User: The target is FeS cluster biogenesis domain-containing protein: MKCKITRNAAKVLKRELDKEENKDKKLRVLVTHAHGDHAHYGLDLDTPKENDVIVTTDKEIDVILEAGQPFLDGVKIDYLYFPEEGFVITNPSQGNHGDH
The starting nanobody, numbered sequentially along its chain, is: QVQLVESGGGSVQAGGSLRLSCAASGSISSFKSLAWFRQAPGKGREGVAVIGKGTFYGDAVKGRFTISQDNAKNTLYLQMNSLKPEDTAMYYCAANRLPGPSLDIDDYPGYLYWGQGTQVTVSS

Predicted complex (target, then binder):
Amino acid sequence: MKCKITRNAAKVLKRELDKEENKDKKLRVLVTHAHGDHAHYGLDLDTPKENDVIVTTDKEIDVILEAGQPFLDGVKIDYLYFPEEGFVITNPSQGNHGDH
Amino acid sequence: QVQLVESGGGSVQAGGSLRLSCAASGSISSFKSLAWFRQAPGKGREGVAVIGKGTFYGDAVKGRFTISQDNAKNTLYLQMNSLKPEDTAMYYCAANRLPGPSLDIDDYPGYLYWGQGTQVTVSS
Repeated sequence: MKCKITRNAAKVLKRELDKEENKDKKLRVLVTHAHGDHAHYGLDLDTPKENDVIVTTDKEIDVILEAGQPFLDGVKIDYLYFPEEGFVITNPSQGNHGDH
Repeated sequence: QVQLVESGGGSVQAGGSLRLSCAASGSISSFKSLAWFRQAPGKGREGVAVIGKGTFYGDAVKGRFTISQDNAKNTLYLQMNSLKPEDTAMYYCAANRLPGPSLDIDDYPGYLYWGQGTQVTVSS
């Protein structure tokens, strides 16, 4: 499974993951809702579970993905400051371009 | 596993006040975003207030409602003043461990932890 984190997202995530309260946690990407060929995604800080795959990104951030969930393979995590500040999660490999 | 439980709802006359509480079973300080949403009958769920990096309010409640948290009591609050019949709805607290969620329920990242709601009814 593949996962990508942009430079902007990595800065925000590293700040949160470096906190003492999160020292044993990793980033989790999850599917909150799926309809047809589109998915909505969640981000959480969590510990790995039995059916999880851990992917190390090129930003040196480990990501927890549920094994066997095709909407999670190829997810891209970005952080935008404009027009509204927040994370944006897309999956270009599944035809999901993100909701605009 | 975190549970969120709302309380403080009820019936009130227009112009009245209520304070909603949301109790967390875990440490509320571990959340980077905390919010109140509401849903009126036959309508979608809409954002009321968010406390996180900053504090934000929906236009319909700005100046009348105040969101706050008390980490020692593990509780999120919504002080609702100058209530109007249009404020009648089921009120939900919501939380996320990461910064950045907005008032729009459809914006991502969405809130992952939700309470079951408390009813507020404002009579004219």

Reply: All structures and binding outcomes here come from prediction rather than measurement.

User: What is the verdict on Y108Q in CDR3?

Reply: Predicted to be detrimental. The mutant cannot be placed reliably on the target. Y108 has no consistent contact in the starting design, so contacts don't explain the loss.

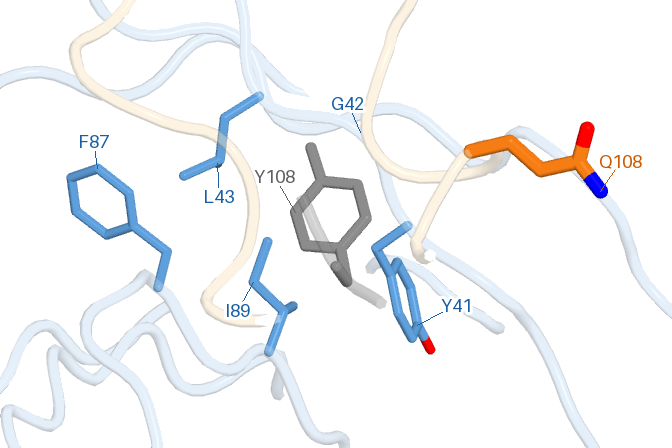
Y108Q overlaid on the baseline pose, with the old side chain gray, the new one orange, and target Y41, G42, L43, F87 and I89 blue. Only one of the repeated predictions is pictured each time, with dashes for its possible hydrogen bonds; the description keeps to bonds found in a majority of the models.

User: Does K53Y in CDR2 reduce binding?

Reply: No, predicted binding holds. A salt bridge to target E85 gives way to packing against target Y79 and E85, apparently an even trade. The baseline keeps K53.

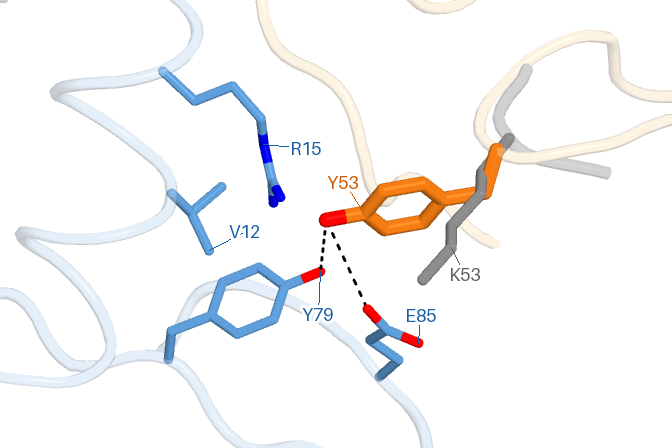
K53Y with target V12, R15, Y79 and E85.

User: Is binding preserved with L112V in CDR3?

Reply: Preserved and greatly improved, by prediction. Valine keeps leucine's contacts with target L30 and D44 and adds G42. Binder P109 now rests against target G42 and L43, and binder G110 forms a backbone hydrogen bond with target Y41. The shorter side chain may let the loop settle closer to this strand. This mutant becomes the baseline.

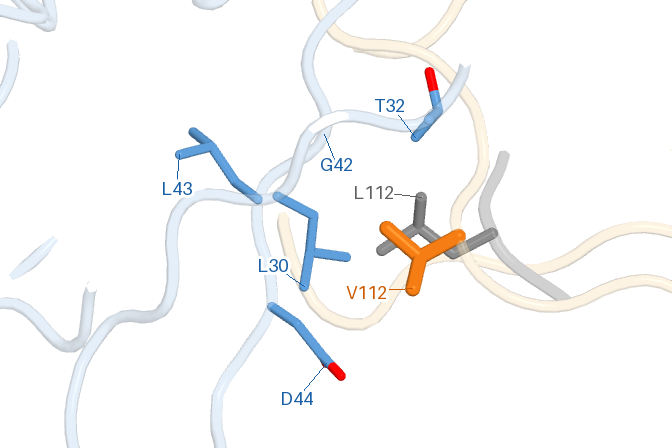
L112V with target L30, T32, G42, L43 and D44.

User: Verdict on Y113K in CDR3?

Reply: Strongly detrimental in the model. Tyrosine's packing and hydrogen bond with target D44 become a salt bridge, and the newly gained contacts of binder P109 and G110 disappear. Charge pairing seems a poor substitute for tyrosine's fit.

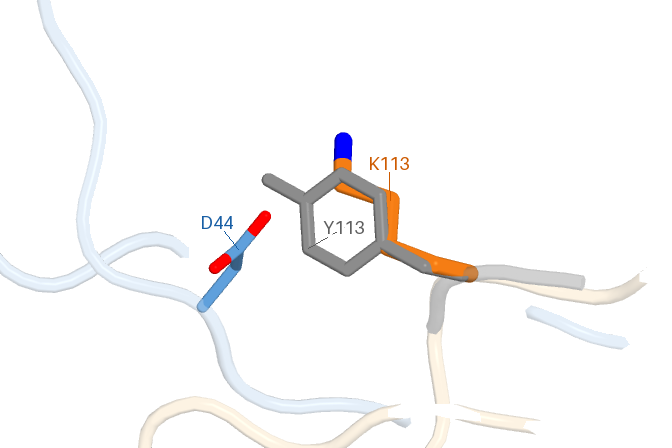
Y113K with target D44.

User: Do D107R and Y113N together, both in CDR3, reduce binding?

Reply: Yes, predicted binding drops. Arginine removes a negative charge near target E84 but only brushes the surface, while asparagine loses tyrosine's hold on target D44. Neither mutation's effect is isolated.

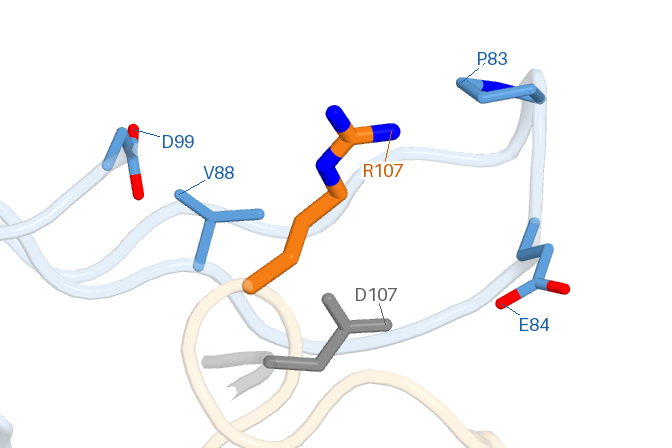
D107R with target P83, E84, V88 and D99.

User: Is binding preserved with N96Q and R97S in CDR3?

Reply: No, it is predicted to fall sharply, and no reliable pose emerges. In the baseline, N96 only grazes target L43, whereas R97 forms a salt bridge with target D44 and lies against L45. Losing arginine is a plausible cause, though untested alone.

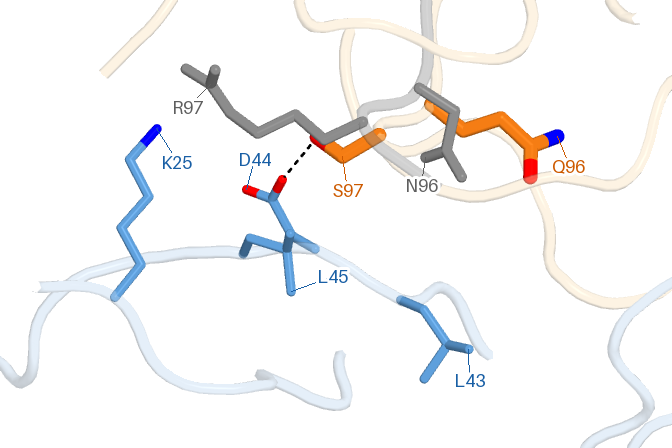
N96Q and R97S with target K25, L43, D44 and L45.

User: Verdict on Y113L?

Reply: Predicted to be detrimental. Leucine lacks tyrosine's ring and hydroxyl and keeps no steady hold on target D44. The pose shifts, and binder R97 leaves target L45. Hydrophobicity alone appears insufficient here.

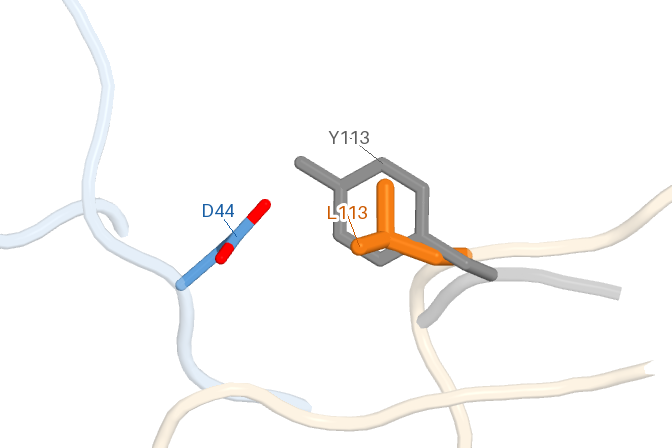
Y113L with target D44.

User: Does P109N with Y113F reduce binding?

Reply: Yes, the model has it weakening. N109 trades proline's contacts with target G42, L43 and F87 for hydrogen bonds to T32 and H40. F113 still touches target D44 but loses the hydrogen bond. The pose moves and binder G110's backbone bond breaks, with either mutation possibly responsible.

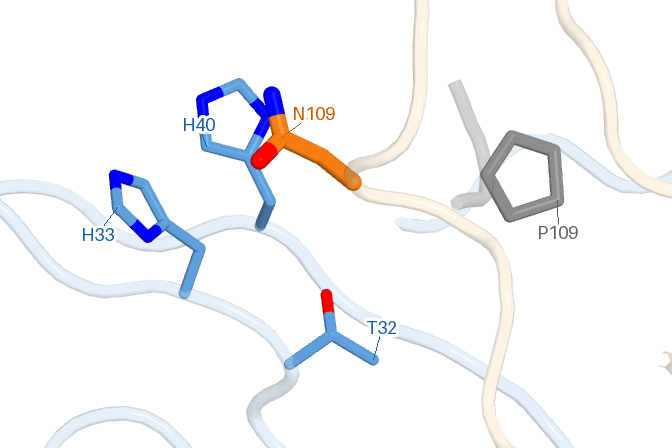
P109N with target T32, H33 and H40, the old binder overlaid on the new pose.

User: Is binding preserved with L98D in CDR3?

Reply: No, predicted binding is greatly reduced. L98 nestles among target L13 and E16 on a helix and L43, D44 and L45 on a strand. Aspartate yields no dependable pose, probably because a negative charge suits neither the leucines nor the acids.

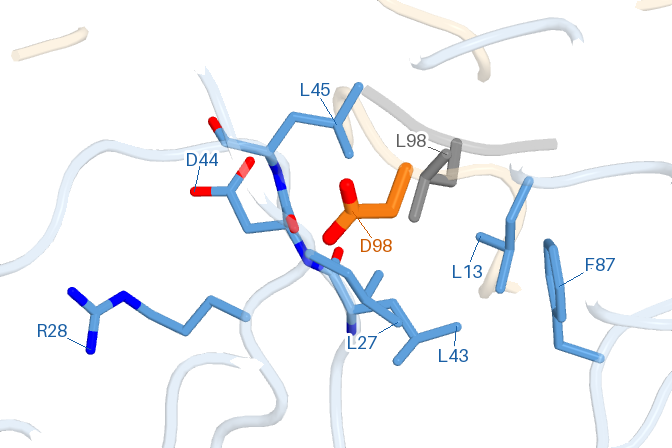
L98D overlaid on the baseline pose, with target residues including L13, L43, D44 and L45.

User: Verdict on L98Q?

Reply: Strongly detrimental, by prediction. Again the binder has no reliable placement. Glutamine is polar but uncharged, which suggests that this leucine-rich patch needs a hydrophobic partner and that avoiding charge is not enough.

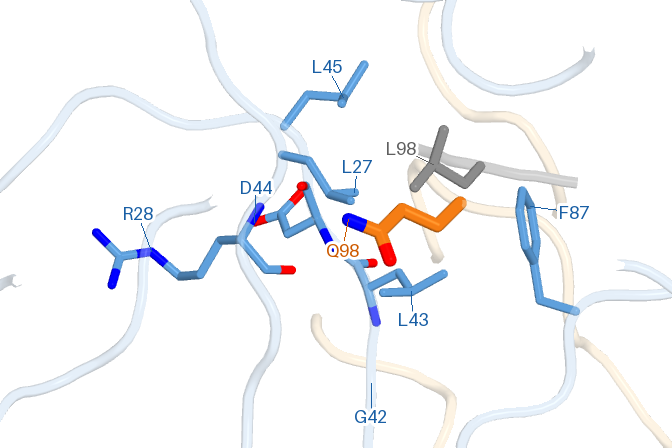
L98Q overlaid on the baseline pose, with target residues including L27, L43, L45 and F87.

User: Does P109G reduce binding?

Reply: Yes, computed binding declines. Glycine loses proline's packing against target G42, L43 and F87, the pose changes, and binder G110 lets go of target Y41. Added loop flexibility may contribute.

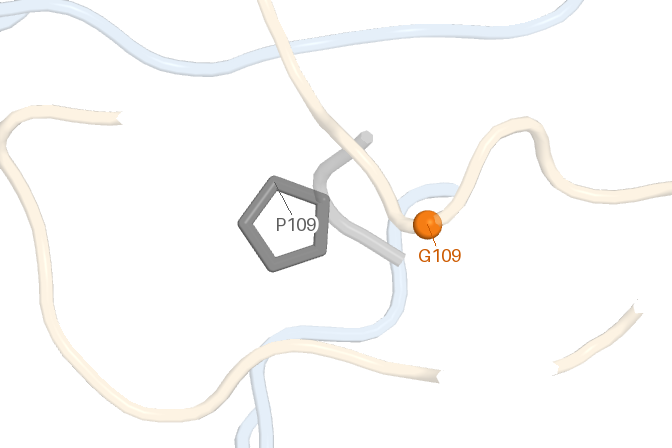
P109G, the old binder overlaid on the new pose, with no target residue near enough to draw.

User: Is binding preserved with Y108E and G110V?

Reply: No, it is predicted to be far weaker. In this baseline, Y108 lies against target H40, Y41, V88 and I89 and hydrogen-bonds to I89's backbone, while G110 bonds to target Y41. Neither replacement holds a contact in the shifted pose, and their shares of the loss cannot be separated.

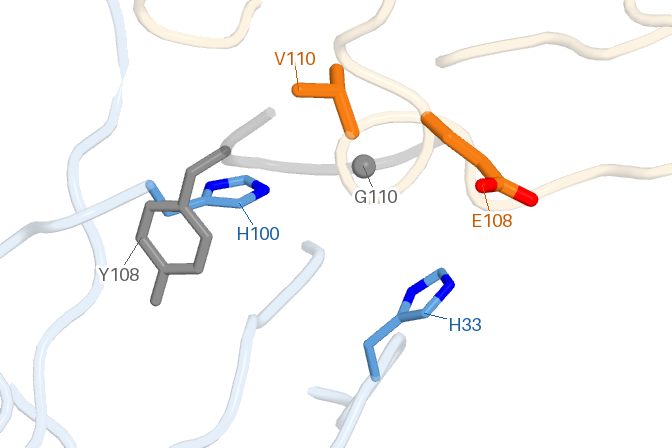
Y108E and G110V with target H33 and H100, the old binder overlaid on the new pose.

User: Verdict on G110Y?

Reply: Detrimental in the model. Tyrosine reaches target I89, but the backbone bond to target Y41 goes, as does binder P109's packing. The bulk probably displaces the loop from the strand.

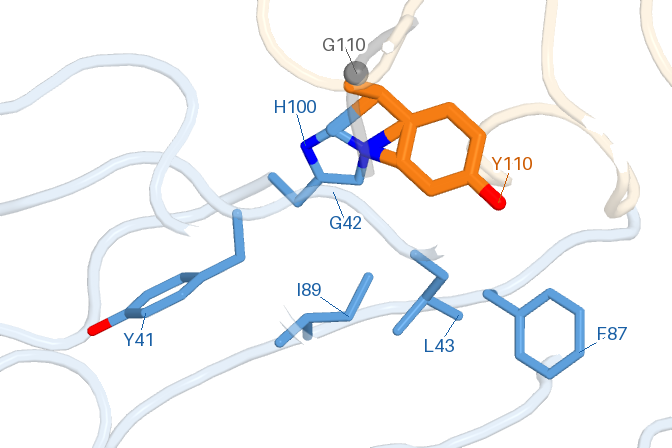
G110Y with target Y41, G42, L43, F87, I89 and H100.

User: Does N96R reduce binding?

Reply: Yes, it is predicted to. Asparagine skims target L43, and arginine finds no lasting partner. The pose shifts, moving binder P109 from target G42, L43 and F87 to T32 and H40, so the effect may be indirect.

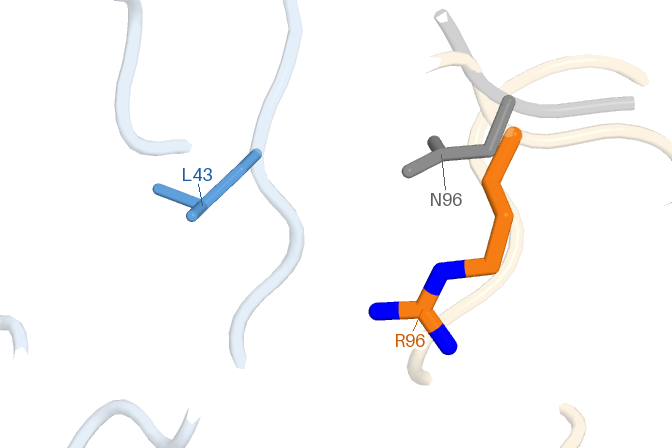
N96R with target L43.

User: Is binding preserved with L98F?

Reply: Preserved and improved, by prediction. Phenylalanine keeps all of leucine's partners and adds target F87, likely filling the hydrophobic patch more fully. As the pose shifts, binder P99 gains a backbone hydrogen bond with target F87, and binder P101 meets target E84 and G86. Binder P109 leaves target G42 and L43 for T32, H33 and H40. This mutant becomes the baseline.

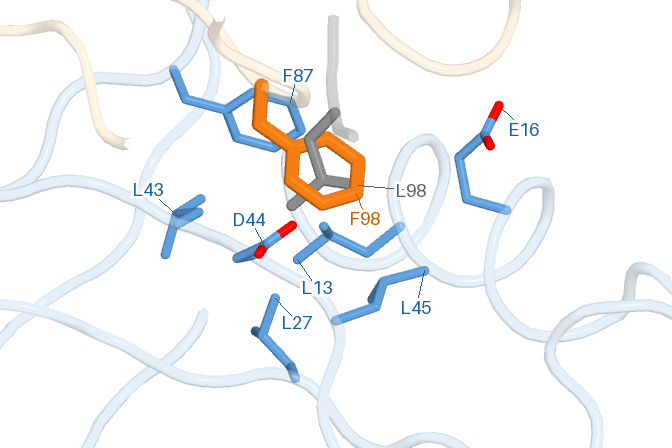
L98F with target L13, E16, L27, L43, D44, L45 and F87.

User: Verdict on K53S?

Reply: Predicted to be neutral. Serine gives up the salt bridge to target E85 without replacing it, suggesting that the bridge contributes little. The baseline is unchanged.

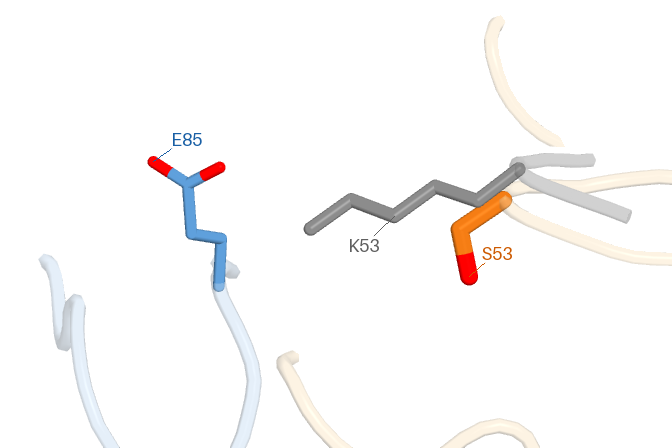
K53S with target E85.

User: Does G110P reduce binding?

Reply: Yes, severely in the model. G110 now only grazes target T32, and proline makes similarly faint contacts. However, binder P109 loses its backbone bond to target T32 and its contact with H33. Proline may forbid a backbone shape that glycine allows.

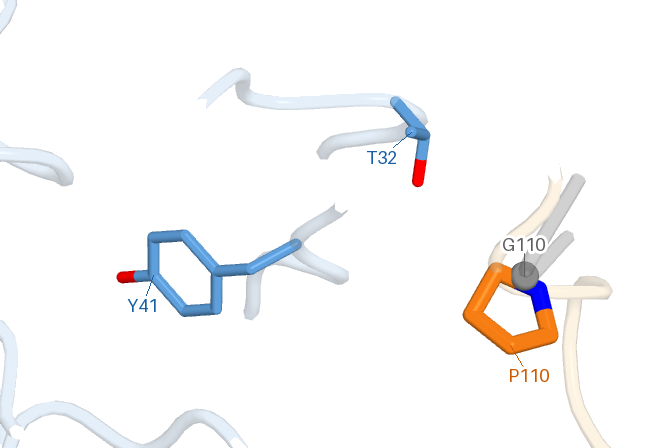
G110P with target T32 and Y41.

User: Is binding preserved with L103S and P109K in CDR3?

Reply: Preserved and improved, according to the prediction. S103 drops leucine's contact with target E84, while K109 keeps proline's backbone bond to target T32 and packing against H33 and H40. These contacts don't explain the gain, and neither mutation can be credited alone. Both are carried forward.

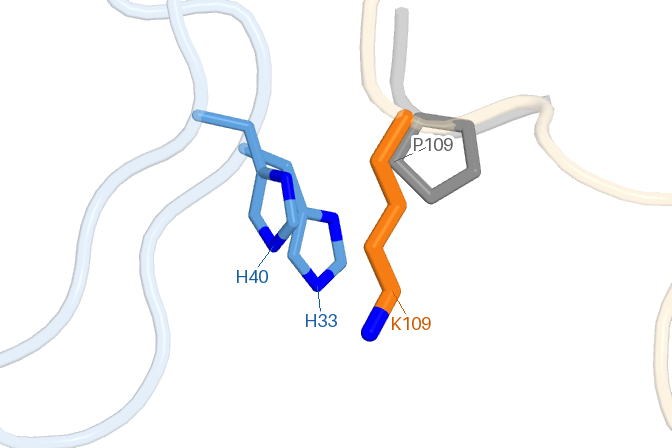
P109K with target H33 and H40.

User: Which design is best overall?

Reply: The one carrying L98F, L103S, P109K and L112V: QVQLVESGGGSVQAGGSLRLSCAASGSISSFKSLAWFRQAPGKGREGVAVIGKGTFYGDAVKGRFTISQDNAKNTLYLQMNSLKPEDTAMYYCAANRFPGPSSDIDDYKGYVYWGQGTQVTVSS
Its interface is modelled with confidence, and it is predicted to bind far better than the start.

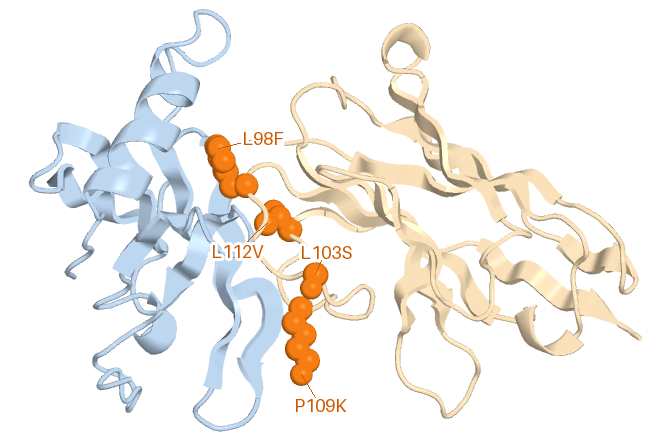
The final complex, with the target pale blue, the binder pale orange and the mutated side chains as orange spheres.

User: What does this target want from a binder?

Reply: The predictions favor an interface carried by CDR3, with hydrophobic side chains sized to their sites. Binder position 98 suits phenylalanine, against target L13, L43, L45 and F87, while position 112 suits the compact valine, against target L30 and G42. Target D44 is met by binder R97's salt bridge and binder Y113's ring and hydroxyl.

Backbone hydrogen bonds join binder P99 to target F87 and binder K109 to target T32. Lysine at 109 is favored together with serine at 103, and position 53 tolerates tyrosine or serine.

On the binder, the predictions argue against polar or acidic residues at 98, bulky or rigid replacements for G110, glycine at 109, arginine at 96, and giving up Y108, Y113 or, less certainly, R97.